Nanobody design against a hotdog-fold dehydratase

The target was a hotdog family 3-hydroxylacyl-ACP dehydratase from Gammaproteobacteria, possibly one domain of a larger protein. The binder was a 118-residue nanobody, numbered here sequentially and not by an antibody scheme.

Target sequence: MTHADLQQLLPHRNSALWLHSIGDHDENSIRGCCRADCLQQLHEPAPLMLFEAAAQLCAAHGALYAGNTAIKAAHIGKVSGVRLHAPLQPGTELLQLQATRLGHSPHSALYSFDIRQQQQPLLDGQLLVVLSHA

Starting nanobody: QVQLVESGGGLVQPGGSLRLSCVDSRSNSNPLVSNWYRQAPGKERELVAALIGGGFTLYADSVKGRFTISRDNAKNTVYLQMRDLKPEDTAVYYCNLLTRKRRRGGPWGQGTQVTVSS

A model of the two together, with the target as the first chain:
């Protein structure tokens, strides 16, 4: 599976929220959660689609720590290095999300992210978030 | 020292509308991420709407098309406009306003009760 392949799997998003919560943050990191069952609403769920929750968390971090005053929009510019470490176990538990900012510019930020189920690695990768300003 | 005050809840019939308000009474900073959560009896608190930056909005699938999150900077107030309310929307609603400060978790207010029943 390539980076380009994963980008082509991104469905059109209609402001759909994947996050269950947005938690602690600092200049270079942010945590949050999504429900393990968030994929059940898709016709063909793939655990790789959980990167969408990570992307939304990264967008929130970008809004908090962008160098400019206000962002108008955020979107995924690139997804890379995505690895699925285990099958998603069924349950109502929250998945733990963490993202770390690796680098940034006024209009973009690169993040590594990881998603864990019961403290066990589930999915990780990198996301480039593009920030539009007013 | 952040004190969030939610208001605007009440008892309403199915199909009705309510507008919730959230004010940080101790701060004049504009929030950079504004969130509305809800918690129904016996359930976990869940994020239902987020306003990221000045215009990037996200909604839980269960409320999409019926709820609108917005902010009035002049009044330093975040709103949740709820339309076409359903019994399953019954919950205590909480706002959560994030700024650049280094804090673990955001503060929670007392919330505002929304009850939808005939």
């Amino acid at each position: 599976m390539t980076h380009a392949d994963l980008q082509q799997l991104l469905p059109h998003r209609n402001s759909a929220l994947w996050l269950h919560s947005i938690g602690d943050h600092d200049e270079n990191s942010i945590r949050g959660c999504c429900r393990a069952d968030c994929l059940q609403q898709l016709h063909e769920p793939a655990p790789l689609m959980l990167f969408e929750a990570a992307a939304q968390l990264c967008a929130a971090h970008g809004a908090l720590y962008a160098g400019n005053t206000a962002i108008k929009a955020a979107h995924i510019g690139k997804v890379s290095g995505v690895r699925l470490h285990a099958p998603l176990q069924p349950g109502t538990e929250l998945l733990q999300l963490q993202a770390t900012r690796l680098g940034h510019s006024p209009h973009s930020a690169l993040y590594s992210f990881d998603i864990r189920q019961q403290q066990q690695p589930l999915l990780d990768g990198q996301l480039l978030v593009v920030l539009s300003h007013a | 020292q952040v004190q969030l005050v939610e208001s605007g809840g009440g008892l309403v019939q199915p199909g009705g509308s309510l507008r919730l308000s959230c004010v940080d009474s101790r701060s004049n900073s504009n929030p950079l991420v504004s969130n509305w959560y809800r918690q129904a009896p016996g359930k976990e608190r869940e994020l239902v709407a987020a306003l990221i930056g000045g215009g990037f909005t996200l909604y839980a699938d269960s409320v999409k098309g019926r709820f609108t999150i917005s902010r009035d900077n002049a009044k330093n107030t975040v709103y949740l406009q709820m339309r076409d309310l359903k019994p399953e929307d019954t919950a205590v609603y909480y706002c959560n306003l994030l700024t650049r400060k280094r804090r673990r978790g955001g503060p929670w207010g007392q919330g505002t009760q929304v009850t939808v029943s005939s």

The site on the target comprised a loop around Ser15 and Leu17, a strand from His20 to Asp26, a helix bearing Gln56 through Tyr65, and a loop and strand leading on to Ala74. Nothing was tested at the bench: all structures and all effects on binding were computed. Each round tried one mutation on the working design, the best sequence up to that point.

Round 1. After R104I, the predicted affinity for the target was far lower. Arg104, in the binder's CDR3, had packed against the target's Asp24 and formed a salt bridge with it. The variant could not be placed reliably, so either the lost charge pair or a poor fit of the branched, nonpolar isoleucine may have been responsible.

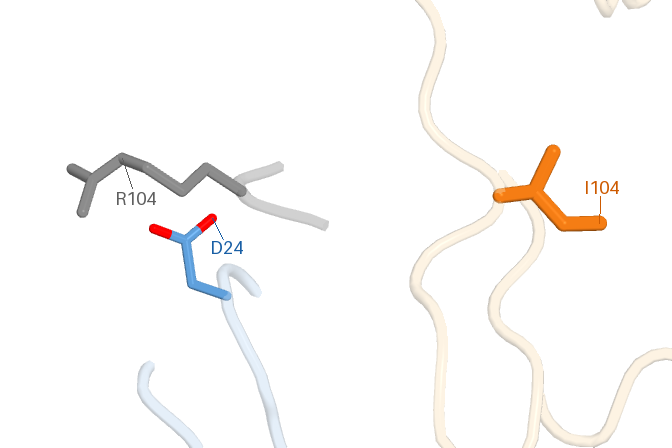
R104I laid onto the earlier pose near Asp24, with the old side chain gray, the new one orange and target residues blue. In every panel, a dashed line is a polar contact in that particular model; a bond that most other predictions lack is treated as absent in the text.

Round 2. With T57V, the binder was predicted to hold the target more tightly, and this became the working design. Threonine and valine at this CDR2 position both only grazed the target's Ser15. Elsewhere, the backbones of binder Arg100 and Gly105 lost hydrogen bonds to target Tyr65 and Asp24, respectively. The contacts did not explain the gain.

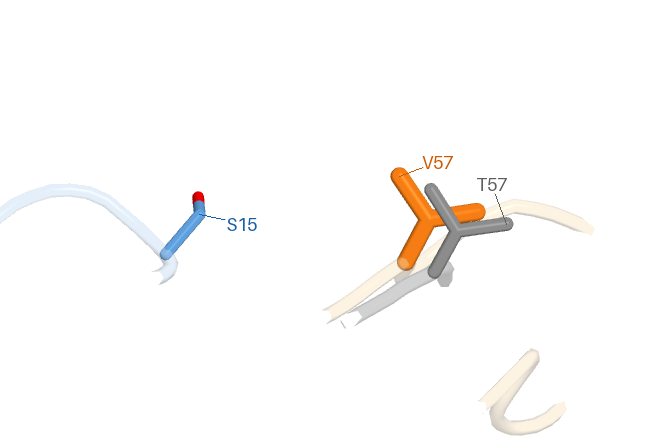
T57V beside the target's Ser15.

Round 3. In this binder, R103N reduced predicted binding and was dropped. Arg103 in CDR3 had shared a backbone-to-backbone hydrogen bond with the target's His25, whereas asparagine merely brushed Asp24 and His25. Because that bond involved no side-chain atoms, the mutation probably acted by shifting the loop.

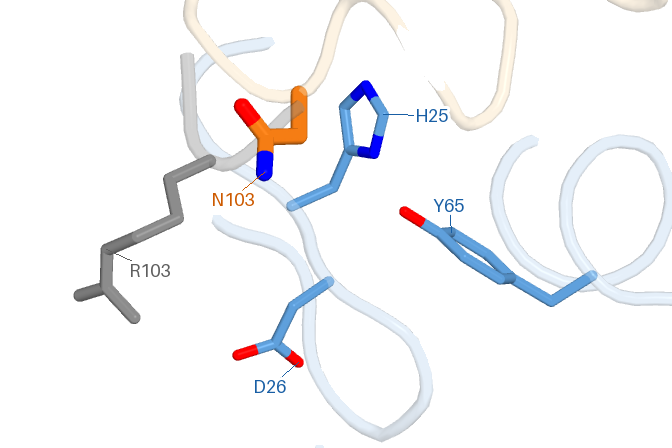
R103N with the target's His25, Asp26 and Tyr65.

Round 4. The G55V variant was modelled to associate less readily than the working design and was set aside. Gly55 in CDR2 had made a backbone hydrogen bond with the target's Lys72. Valine traded it for packing on Lys72 and Ala73, while binder Leu98 gained contact with target Ile22. A side chain that branches so near the backbone may have strained this turn.

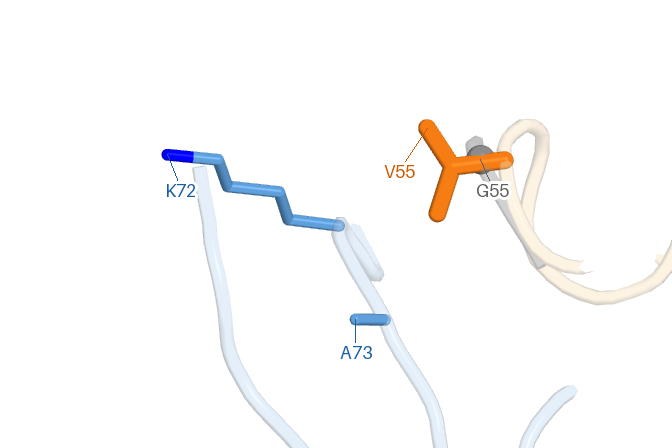
G55V next to the target's Lys72 and Ala73.

Round 5. Introducing R100M sharply lowered predicted binding. Arg100 in CDR3 had packed on the target's Tyr65 and hydrogen-bonded to Asn68 and the backbones of Leu64 and Gly67. The variant had no dependable pose. Methionine is long but lacks arginine's hydrogen-bond donors, which suggested that the end of this helix needed a polar partner.

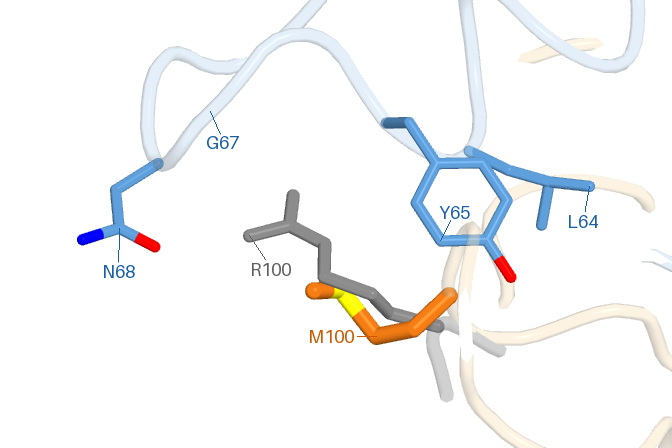
R100M laid onto the earlier pose, with the target's Leu64, Tyr65, Gly67 and Asn68.

Round 6. After L58G, the computed affinity was much lower. Leu58 in CDR2 had rested on the target's Ser15, Leu17 and Gln56, bridging loop and helix. Glycine left no side chain to fill that space, a likely reason why the variant found no convincing placement.

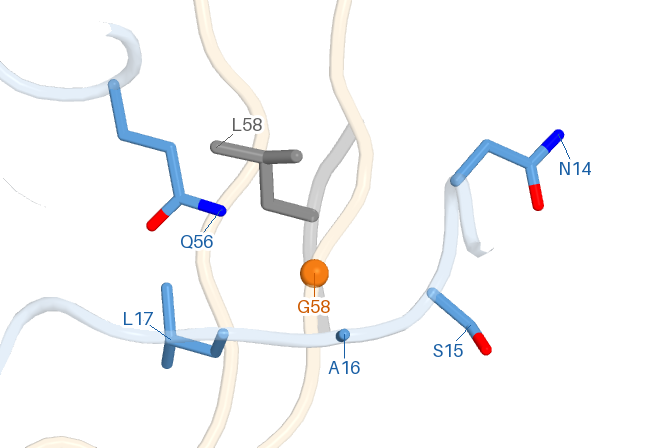
L58G with the target's Asn14, Ser15, Ala16, Leu17 and Gln56.

Round 7. With Y59L, the binder was predicted to bind about as well as the working design, which kept its tyrosine. Tyr59 in CDR2 had bonded backbone to backbone with the target's Leu17. Leucine preserved that bond and added one to Ser15. The position seemed to work through its main chain, with little need for the aromatic ring.

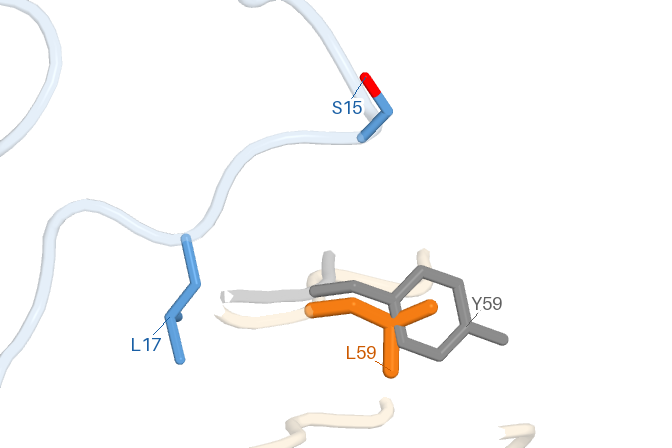
Y59L alongside the target's Ser15 and Leu17.

Round 8. In this binder, R102S boosted predicted binding and joined T57V in the working design. The backbone of Arg102 in CDR3 had hydrogen-bonded to the target's His25, which serine hardly reached in this model. A smaller residue may have let the loop settle, but the contacts gave no clear reason.

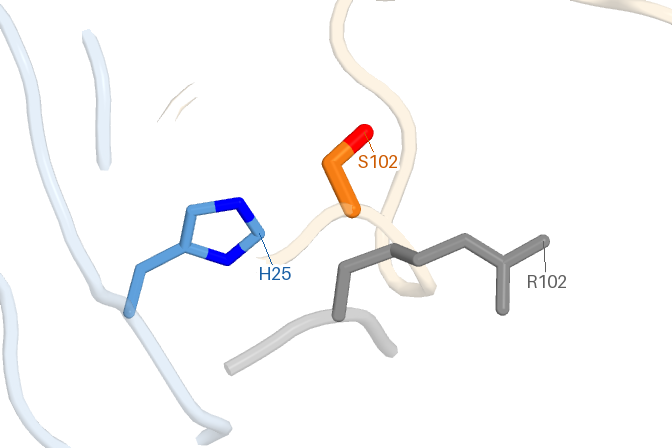
R102S near the target's His25.

Round 9. The R104S variant was expected to associate about as readily as the working design and was not adopted. By now the binder's Arg104 only skimmed the target's Gly23 and Asp24, as did serine. The original salt bridge thus appeared dispensable here. The loss in round 1 could have reflected isoleucine itself or the earlier design's greater reliance on that bridge.

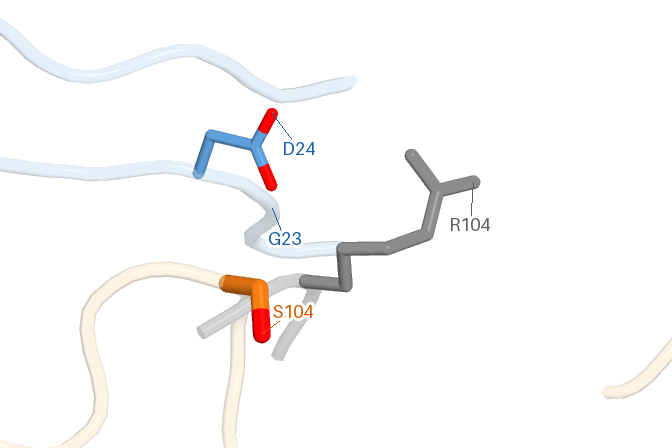
R104S with the target's Gly23 and Asp24.

Round 10. Introducing L32H raised predicted binding, and the mutation was carried forward. Leu32 in CDR1 had packed on the target's Ala63 and Leu64, which histidine touched only lightly. Elsewhere, binder Leu47 gained packing on target Ile22, and the backbones of binder Phe56 and Thr99 gained hydrogen bonds to target Lys72 and His25, respectively. The benefit may have come from a better overall seating.

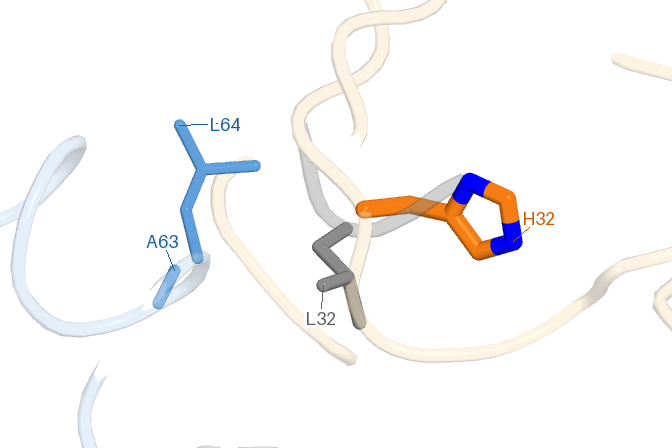
L32H beside the target's Ala63 and Leu64.

Round 11. After V33T, the predicted affinity fell steeply. Val33 in CDR1 had packed on the target's Ala60 and Leu64, and the variant yielded no trustworthy complex. Threonine has nearly valine's shape but replaces a methyl with a hydroxyl. Burying that polar group against a nonpolar helix face was probably costly.

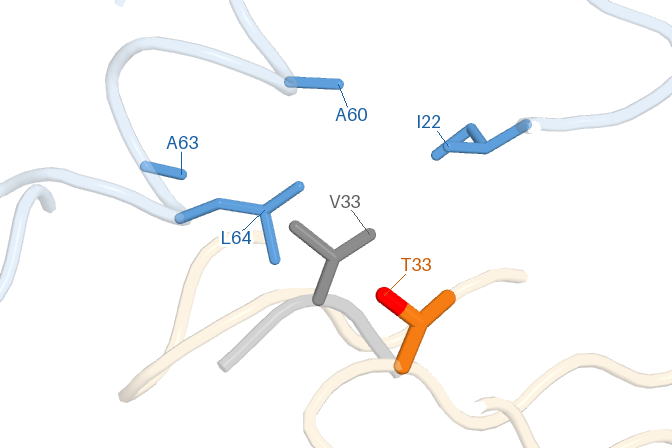
V33T with the target's Ile22, Ala60, Ala63 and Leu64.

Round 12. With G55D, modelled binding was much like that of the working design, so glycine stayed. Binder Gly55 now lay only loosely against the target's Ile71 and Lys72. Aspartate packed on Lys72, and both it and binder Gly54 gained backbone bonds to that residue, while binder Phe56 lost its own. Binder Val33 and Leu47 also lost packing on target Leu64 and Ile22, respectively. These changes may have cancelled, and aspartate generally suits turns better than the valine of round 4.

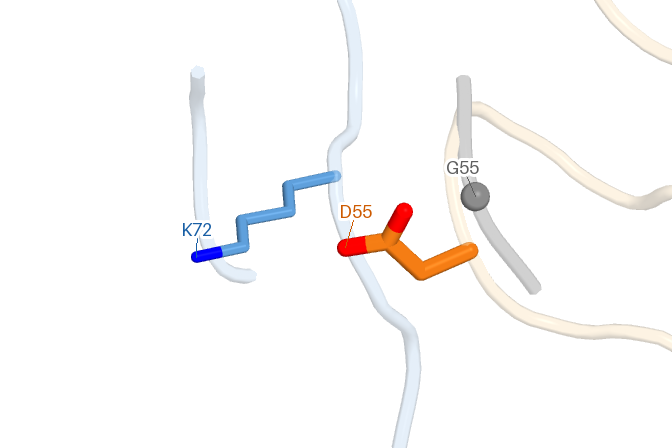
G55D next to the target's Lys72.

Round 13. In this binder, R103I greatly reduced predicted binding. Arg103 had held its backbone bond to the target's His25 and packed on Asp26, whereas isoleucine packed on Asp24. Binder Leu47, Leu58 and Thr99 also lost contacts with target Ile22, Ser15 and His25, respectively. Together with round 3, this suggested that arginine helped align CDR3 along the acidic strand.

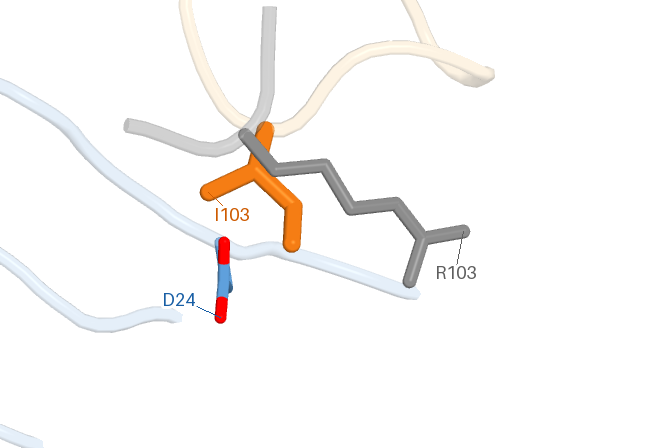
R103I near the target's Asp24, with the old binder laid onto the new pose.

Round 14. The L58N variant was predicted to associate far less readily than the working design. Binder Leu58 had still packed on the target's Ser15, Leu17 and Gln56, and with asparagine no reliable pose emerged. Asparagine is close to leucine in size, so this result and round 6 implied a need for nonpolar bulk.

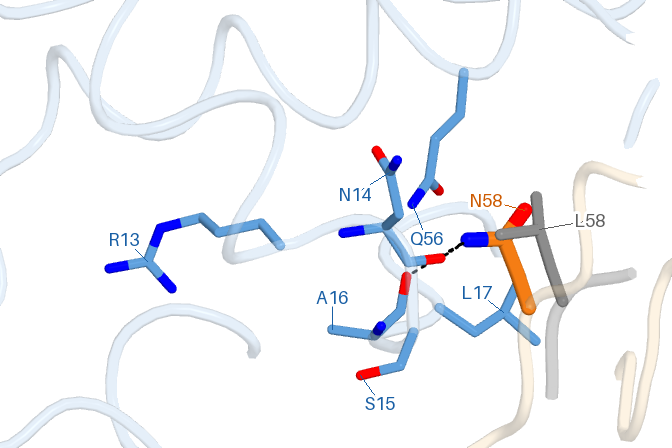
L58N with the target's Arg13 through Leu17 and Gln56.

Round 15. Introducing G54D left predicted binding essentially intact, and it was not kept. Glycine and aspartate at this CDR2 position made the same backbone hydrogen bond with the target's Ile71, although binder Leu47 lost its packing on target Ile22. As at position 59, the main chain seemed to do the work.

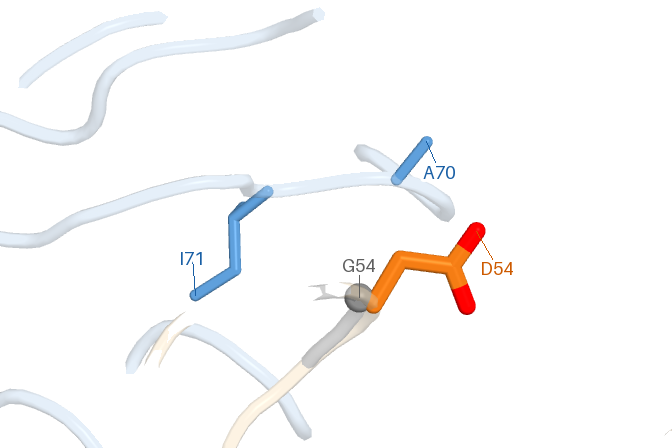
G54D beside the target's Ala70 and Ile71.

The best design overall carried L32H, T57V and R102S. It was predicted to bind far better than the start, with a confidently modelled interface in which binder Ser102 did hydrogen-bond to target His25.

Final nanobody: QVQLVESGGGLVQPGGSLRLSCVDSRSNSNPHVSNWYRQAPGKERELVAALIGGGFVLYADSVKGRFTISRDNAKNTVYLQMRDLKPEDTAVYYCNLLTRKSRRGGPWGQGTQVTVSS

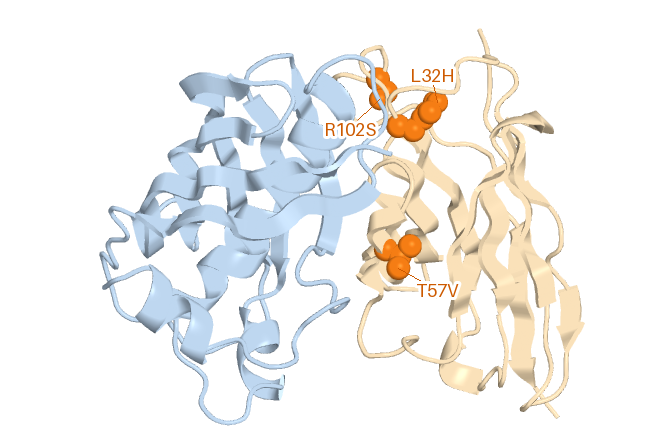
The final complex, with the target pale blue, the binder pale orange and the side chains that differ from the start as orange spheres.

For this target, the predictions favored nonpolar side chains at two binder positions: Val33 against Ala60 and Leu64, and Leu58 against Ser15, Leu17 and Gln56. They also favored two arginines, Arg100 for hydrogen bonds around the end of the helix and Arg103 along the target's His25 and Asp26. Binder Tyr37, Leu47, Ile52, Phe56 and Leu98 supplied further packing but were never varied.

Binder positions 54 and 59 contributed backbone bonds and tolerated the replacements tried. At the margins, the predictions preferred histidine at 32, valine at 57 and serine at 102, and accepted aspartate at 55 and serine at 104. They argued against polar groups at 33 or 58, removing the side chain at 58, replacing Arg100 or Arg103, and placing valine at 55 or isoleucine at 104.